User: How can a small protein grip a surface where greasy side chains lie among charged ones, and exposed backbone needs hydrogen-bond partners? The target is the serine-protein kinase RsbW from Thermodesulfobacteriota, and the binder is a 94-residue minibinder.

Target: MEAEGMIKLIIESRIENVSLIGGAVRGIANGLSFDEMSSYHLELCVVEAVSNATKHAYHSQAGHPVEVDILLFQDRITFKVSDTGESLEPKKVRLLRFDPQKLETLPESGMGLFIMHALMDEVNYETLSGRNTLTMSKFLRKQEQPN

Starting binder: MPPSGGTRAGRRRARIAELEAEQAELLRQIQRYQQRIEELIDQQLGPPLEEEAPGMVAYDPDAVPEEILRVNNRVVDLIIALRQNKRLLRKARQ

In silico complex, binder last:
């Protein structure tokens, strides 16, 4: 299966560049007629993925490439976020254990793959030959389920 | 001259009230599920580790039962919904 369209974005691993990717993803989602909430969810997932690459793979060091492949298929949009830094620990489990009365103290990032699994239809992380790739897909129609 | 929810100002006020009610329900559910996670951790896991950030602890994946993961995922979903609700409230109040 080949994508009908592809956009490749390459940014330097700097935190200020993460918002540029978020804006690009939001604009593409709007062009594909995702509603406002779904567009926000796509942006959130890609921003989290790029933030993980910047912070964990490269330890917040600038000057390293983070690649975002945006693949358009007939039935879905797929995002592949790649880096050549240190791999995530794919089996590390994070749990939320916090005071609900202090919810605003939870960090925006660091909820990792749980956020992506909650918001995306497909999520996969793999490391091959020193390249880490996080693949996330969202179906283009939210009524693909029966009812 | 009683305004109703059919006027422009009335529809805006009704929307804000709806989002505020939704927010209150999300907060109650977050509290309930977080209390449930706390109980499950105390019953089934060793002492918590606070390694990554405030409110986020890490465990060996082999040690965490699936029920705890499911409840944790529901808290994550609720937090994401709450953040979107806050965004919509800010927009509606402008």
């Amino acid at each position: 299966m080949e994508a009908e369209g592809m956009i490749k974005l390459i940014i330097e691993s700097r935190i200020e560049n993460v918002s540029l990717i978020g804006g690009a993803v939001r604009g593409i989602a709007n062009g594909l007629s995702f509603d406002e909430m779904s567009s926000y969810h796509l942006e959130l997932c890609v921003v989290e993925a790029v933030s993980n690459a910047t912070k964990h793979a490269y330890h917040s060091q600038a000057g390293h490439p983070v690649e975002v492949d945006i693949l358009l298929f007939q039935d879905r949009i797929t995002f592949k976020v790649s880096d050549t830094g240190e791999s995530l620990e794919p089996k590390k489990v994070r749990l939320l254990r916090f005071d609900p009365q202090k919810l605003e103290t939870l960090p925006e990032s660091g909820m990792g793959l749980f956020i992506m699994h909650a918001l995306m239809d497909e999520v996969n992380y793999e490391t091959l030959s020193g390249r880490n790739t996080l693949t996330m897909s969202k179906f283009l129609r939210k009524q693909e389920q029966p009812n | 001259m009683p305004p109703s929810g059919g006027t422009r100002a009335g529809r805006r006020r009704a929307r804000i009230a709806e989002l505020e009610a939704e927010q209150a329900e999300l907060l109650r559910q977050i509290q309930r599920y977080q209390q449930r996670i706390e109980e499950l951790i105390d019953q089934q896991l060793g002492p918590p580790l606070e390694e990554e950030a405030p409110g986020m602890v890490a465990y060996d994946p082999d040690a965490v039962p699936e029920e705890i993961l499911r409840v944790n995922n529901r808290v994550v979903d609720l937090i994401i919904a709450l953040r979107q609700n806050k965004r919509l409230l800010r927009k509606a109040r402008q």

Advisor: It has to cover nonpolar surface without stranding polar groups away from water. The starting binder, our current lead, approaches this with two helices and a strand that pairs with a target strand. All structures and binding outcomes here are predictions from a modelled interface, not measurements.

User: What does the opening round, Ile79→Phe in the binder's second helix, do?

Advisor: Predicted affinity decreases, so the lead stays. Ile79 nestles against the target's Phe98, Leu103 and Met111. A rigid ring may be too bulky there, though the variant has no reliable pose to confirm it.

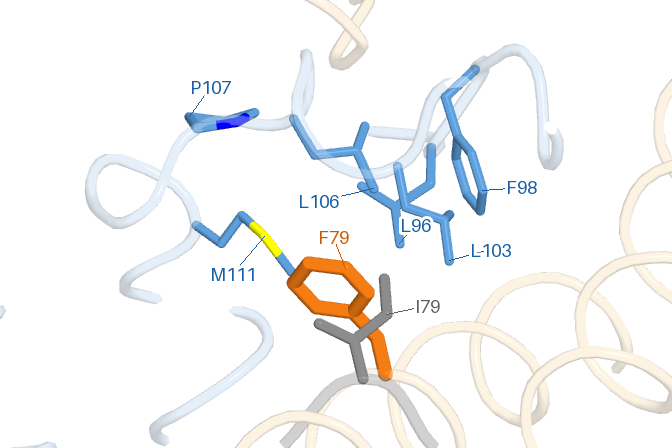
Ile79→Phe near target Phe98, Leu103 and Met111, with the old side chain gray, the new one orange and target residues blue. Only one of the repeated predictions is pictured each time, with dashes for its possible hydrogen bonds; the discussion ignores those that don't recur across predictions.

User: And Leu45→Phe in a loop, with Glu52→Leu in the first strand?

Advisor: The pair scores below the lead and is dropped. Leu45 only grazes target Leu95, while Glu52 forms salt bridges with target Lys92 and Arg94. The variant cannot be placed confidently, and neither substitution can be blamed alone.

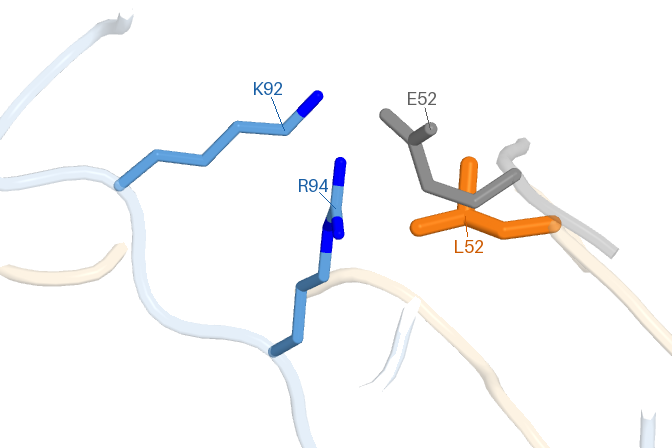
Glu52→Leu, laid onto the earlier design's pose, beside target Lys92 and Arg94.

User: How does Val57→Arg in the second strand fare?

Advisor: It is predicted to bind more weakly, so valine stays. Val57 pairs its backbone with target Leu95 and rests against that residue and Arg97. The new geometry is uncertain, but a positive charge beside Arg97 is plausibly repelled.

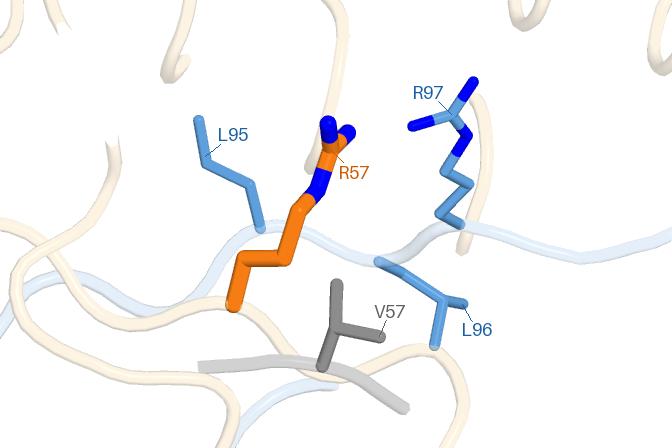
Val57→Arg with target Leu95, Leu96 and Arg97.

User: What if Ile79→Phe comes with Arg83→Leu, a helical turn away?

Advisor: The modelled interface deteriorates, and neither is kept. Arg83 hydrogen-bonds to the backbone of target Pro107 and forms a salt bridge with Glu108; a leucine side chain can do neither. No dependable pose emerges, and Phe79 is already unfavorable alone, so leucine's share is unclear.

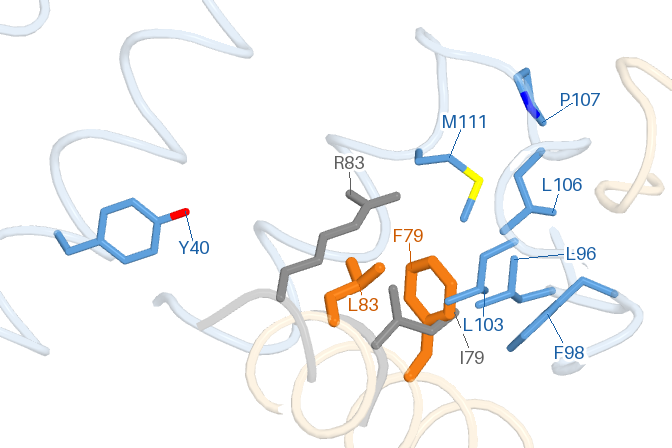
Ile79→Phe and Arg83→Leu among target Tyr40, Phe98, Pro107 and Met111.

User: What about Ile30→Tyr in the first helix?

Advisor: Predicted affinity is about unchanged, and the lead stands. Ile30 touches target Phe98, whereas tyrosine reaches Leu103 and Leu106. Binder Gln31 gains a hydrogen bond to the backbone of target Pro100, but binder Arg83 loses its salt bridge, so gains and losses may cancel.

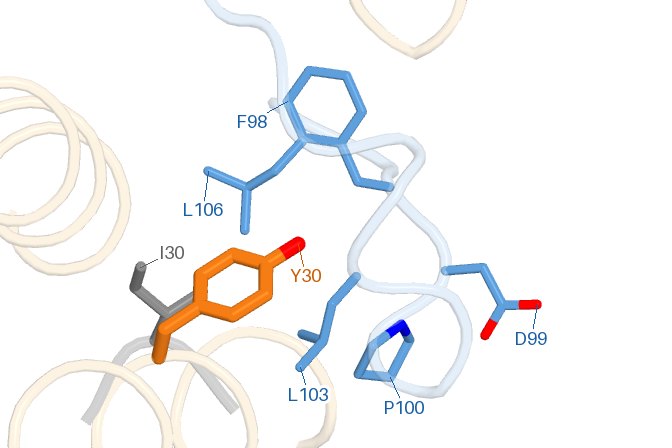
Ile30→Tyr near target Phe98, Leu103 and Leu106.

User: And Ile41→Glu, further along that helix?

Advisor: This scores below the lead and is set aside. Ile41 lies against the target's Leu95 and Arg97. Glutamate might pair with the arginine, but would cover the leucine poorly. That remains an inference, since the variant's placement is unresolved.

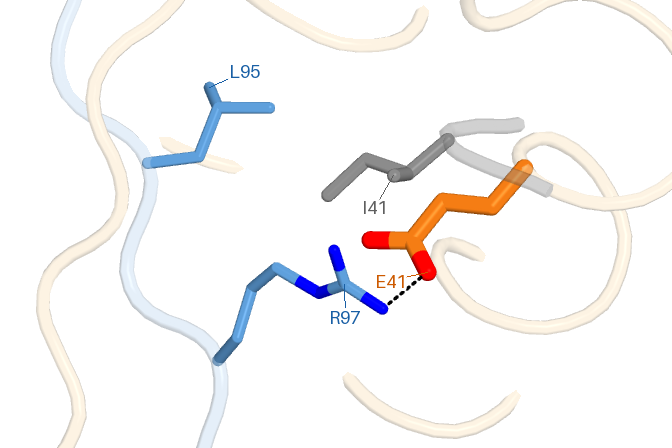
Ile41→Glu beside target Leu95 and Arg97.

User: What happens with Tyr59→Thr in the second strand?

Advisor: Predicted affinity decreases, so tyrosine remains. Tyr59 pairs its backbone with target Val93 and leans on Leu95. Threonine suits strands but may be too short to supply that packing; there is no trustworthy pose to check.

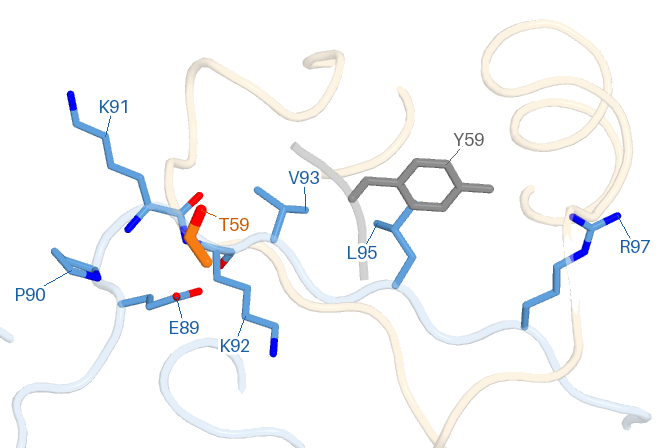
Tyr59→Thr, overlaid on the earlier design's pose, near target Val93 and Leu95.

User: How about Gln84→Phe in the second helix?

Advisor: It is predicted to bind far more tightly and becomes the current lead. Gln84 touches Met37 and Tyr40 on a target helix; phenylalanine keeps both and adds Glu36. An aromatic ring probably complements methionine and tyrosine better than a polar amide does. Nearby, binder Arg83 switches its salt bridge from target Glu108 to Glu48.

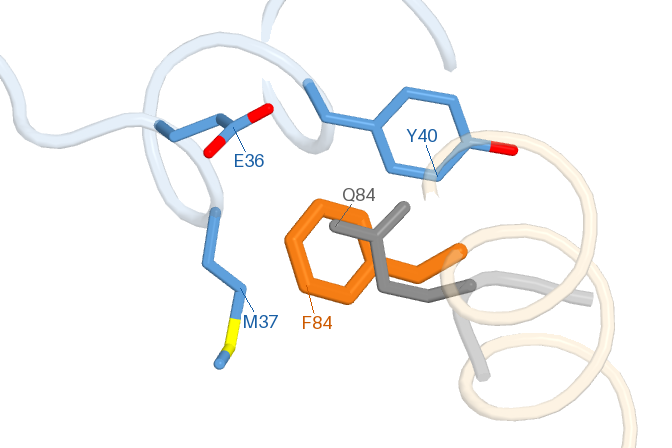
Gln84→Phe with target Glu36, Met37 and Tyr40.

User: On that background, what do Glu38→Asn and Arg87→Tyr, one in each helix, do?

Advisor: The modelled interface improves, and both join the lead. Asn38 trades a salt bridge with target Arg97 for hydrogen bonding. Tyr87 gives up a salt bridge with target Glu43, but removes a positive charge near target Arg26 and hydrogen-bonds to Arg26 and Glu36. Relieving repulsion may help, although this round cannot apportion credit.

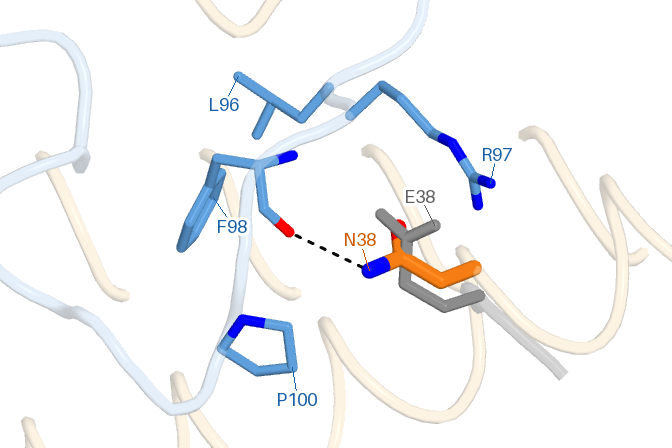
Glu38→Asn near target Arg97 and Phe98.

User: And Met56→Ile in the second strand?

Advisor: Predicted affinity increases, so Ile56 is carried forward. It retains methionine's contacts with target Gly110, Met111 and Phe114 and adds Pro107. Being branched near the backbone and less flexible, isoleucine may also steady the strand.

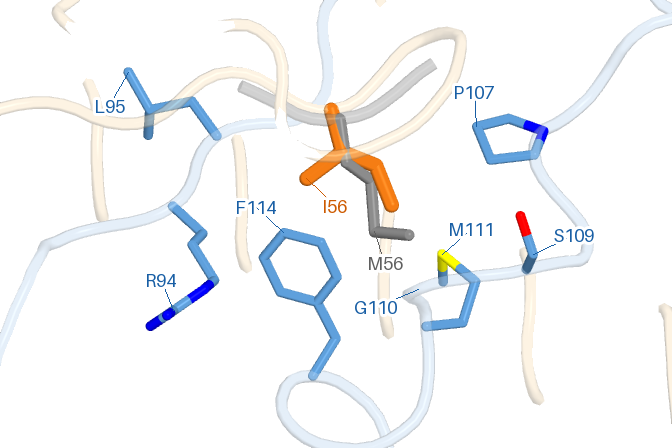
Met56→Ile among target Pro107, Gly110, Met111 and Phe114.

User: What comes of Asn38→Asp together with Arg83→Leu?

Advisor: The variant is predicted to bind more weakly, leaving the lead in place. Asp38 gains a salt bridge with target Arg97 but loses hydrogen bonds to Arg97 and Phe98. Leu83 keeps its backbone bond to target Tyr40, yet forfeits the Glu48 salt bridge and a hydrogen bond to the Glu108 backbone. Losses at either position could be responsible.

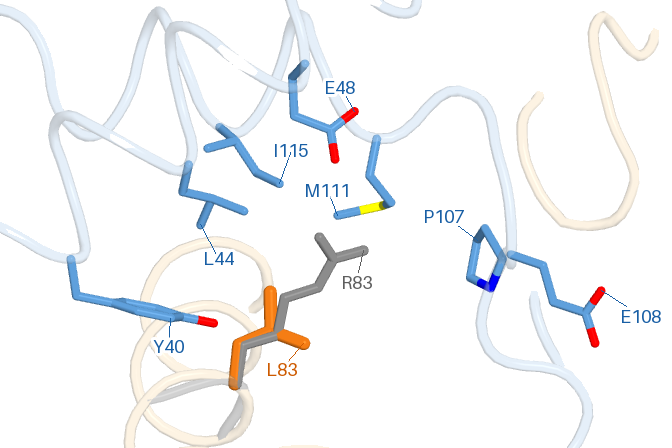
Arg83→Leu near target Tyr40, Glu48 and Glu108.

User: What about Gly55→Glu, in the loop before the second strand?

Advisor: It scores below the lead, so glycine stays. The backbone bond to target Arg97 survives and glutamate reaches target Phe98 and Pro107, while binder Ile56 loses touch with Pro107. Perhaps the charge is ill suited to these nonpolar neighbors, or the loop needs glycine's flexibility.

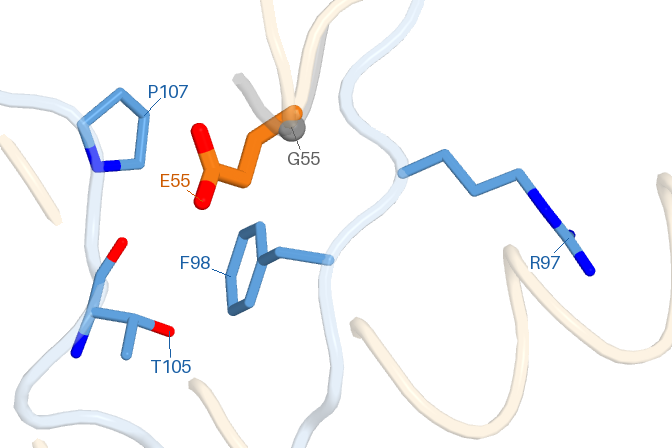
Gly55→Glu with target Arg97, Phe98 and Pro107.

User: How does the charge reversal Glu52→Lys turn out?

Advisor: It scores about level with the lead, which is retained. A salt bridge with target Arg94 gives way to neighboring like charges, though packing persists and binder Ile56 now touches Arg94 too. The contacts do not readily explain this tolerance; water may screen the charges.

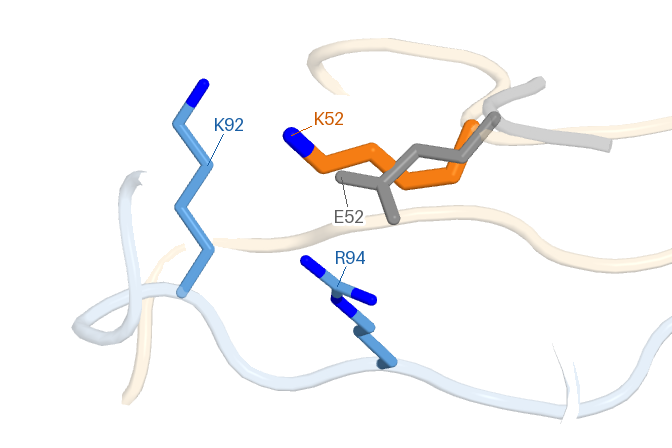
Glu52→Lys beside target Lys92 and Arg94.

User: And Val75→Tyr in the second helix?

Advisor: Predicted affinity decreases sharply, and valine is kept. Both side chains touch target Leu96, but with tyrosine, binder Ile30, Gln34 and Asn38 lose packing against target Phe98, Leu96 and Arg97, respectively. Despite new contacts around target Glu108, the large ring may be nudging the first helix out of position.

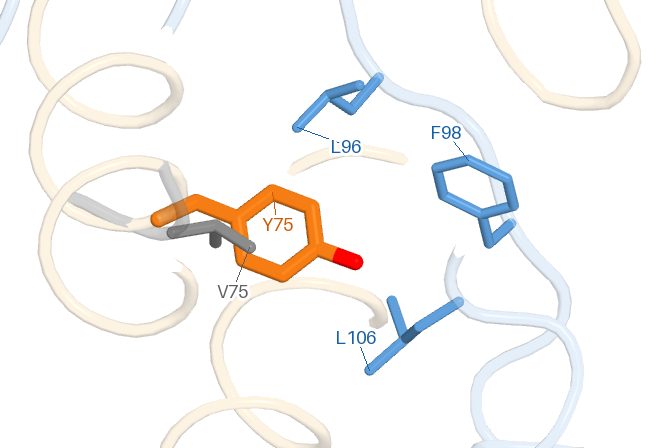
Val75→Tyr near target Leu96, Phe98 and Leu106.

User: What does Asn72→Tyr do, a turn earlier?

Advisor: The modelled interface deteriorates greatly, so the lead holds. Asn72 touches target Leu95 and hydrogen-bonds to the Leu96 backbone. Tyrosine spreads over target Leu95, Leu96 and Phe114 but loses that bond, while binder Ile30, Val64 and Val75 lose contacts. Extra bulk seems a poor substitute for a small amide that satisfies the target's backbone.

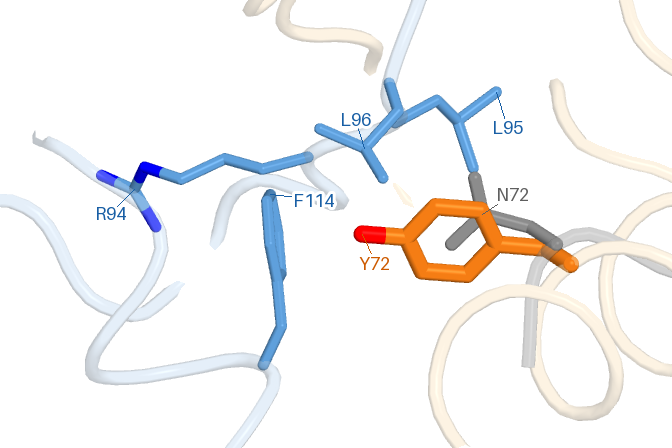
Asn72→Tyr with target Leu95, Leu96 and Phe114.

User: How about Tyr59→Glu in the second strand, plus Leu82→Met in the second helix?

Advisor: Together they are predicted to bind more weakly and are not adopted. Glu59 preserves the backbone pairing and contact with target Leu95, and Met82 settles against target Leu106, which leucine only brushes. Binder Gln31, Asn38 and Tyr87 lose hydrogen bonds, however. A charge against Leu95 may also be costly, but the substitutions' effects cannot be separated.

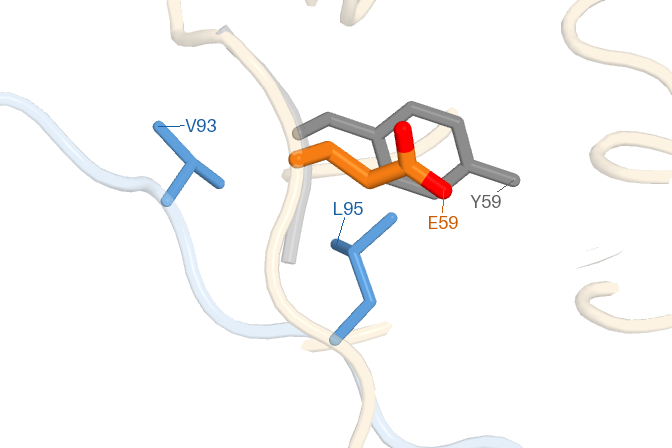
Tyr59→Glu beside target Val93 and Leu95.

User: And Gln34→His in the first helix, with Pro54→Ala in a loop?

Advisor: Predicted affinity decreases, and the lead is unchanged. Histidine moves a hydrogen bond from the backbone of target Leu96 to that of Phe98, and exchanges contact with Pro100 for Arg97. Ala54, like proline, scarcely meets the target, but could loosen the loop. Either change might account for the result.

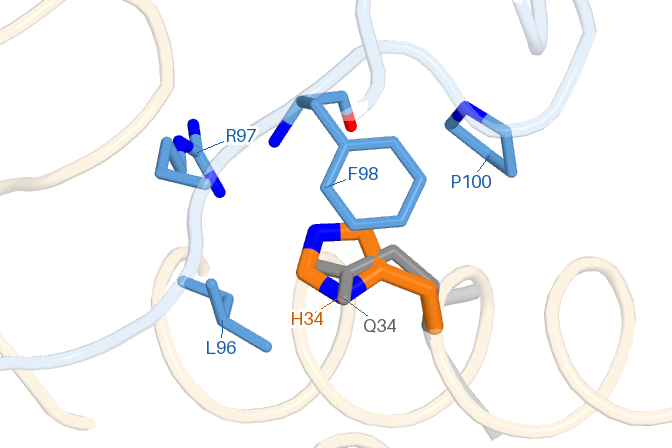
Gln34→His among target Leu96, Arg97, Phe98 and Pro100.

User: What about Gln34→Leu with Phe84→Tyr?

Advisor: The pair scores about the same as the lead and does not replace it. Leu34 keeps target Phe98 and Pro100 but loses the bond to Leu96, while Tyr84 keeps target Met37 and Tyr40 but loses Glu36. New hydrogen bonds from binder Arg83 to the target backbone at Pro107 and Ser109 may compensate.

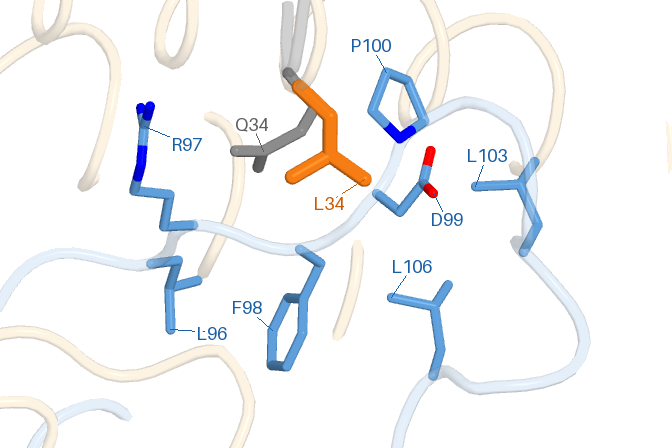
Gln34→Leu near target Leu96, Phe98 and Pro100.

User: Which design ranks highest overall?

Advisor: The one carrying Glu38→Asn, Met56→Ile, Gln84→Phe and Arg87→Tyr. It is predicted to bind far more tightly than the start, and its interface is modelled with confidence.

Its sequence: MPPSGGTRAGRRRARIAELEAEQAELLRQIQRYQQRINELIDQQLGPPLEEEAPGIVAYDPDAVPEEILRVNNRVVDLIIALRFNKYLLRKARQ

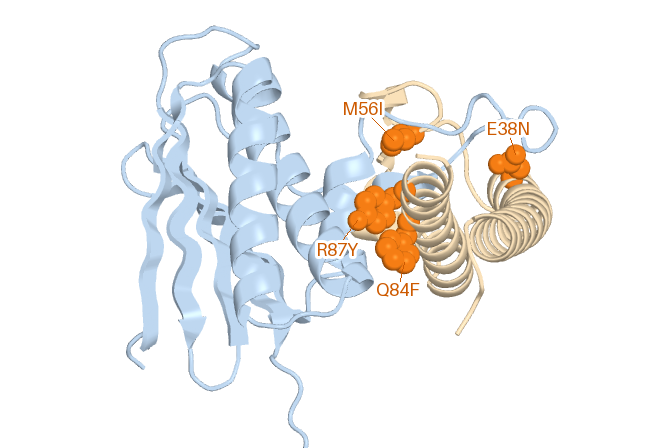
The whole final complex, with the target pale blue, the binder pale orange and side chains that differ from the start as orange spheres.

User: So what does this target want from a binder?

Advisor: The predictions favor backbone pairing from binder positions 55, 57 and 59 to target Arg97, Leu95 and Val93, with nonpolar cover for Leu95 from binder Ile41, Val57 and Tyr59. Around that core they favor compact side chains: glycine at 55, isoleucine at 56 and 79, valine at 75 and a hydrogen-bonding asparagine at 72.

The largest predicted gain comes from phenylalanine at 84, against target Met37 and Tyr40. Neutral hydrogen-bonding residues at 38 and 87, each near a target arginine, are favored as a pair. Binder Arg83 supplies polar contacts, though its contribution is never isolated, while position 30 tolerates tyrosine and position 52 a charge reversal.

The predictions argue against new charges at 41, 55 and 57, a short threonine at 59, and aromatic bulk at 79 or, above all, at 72 and 75.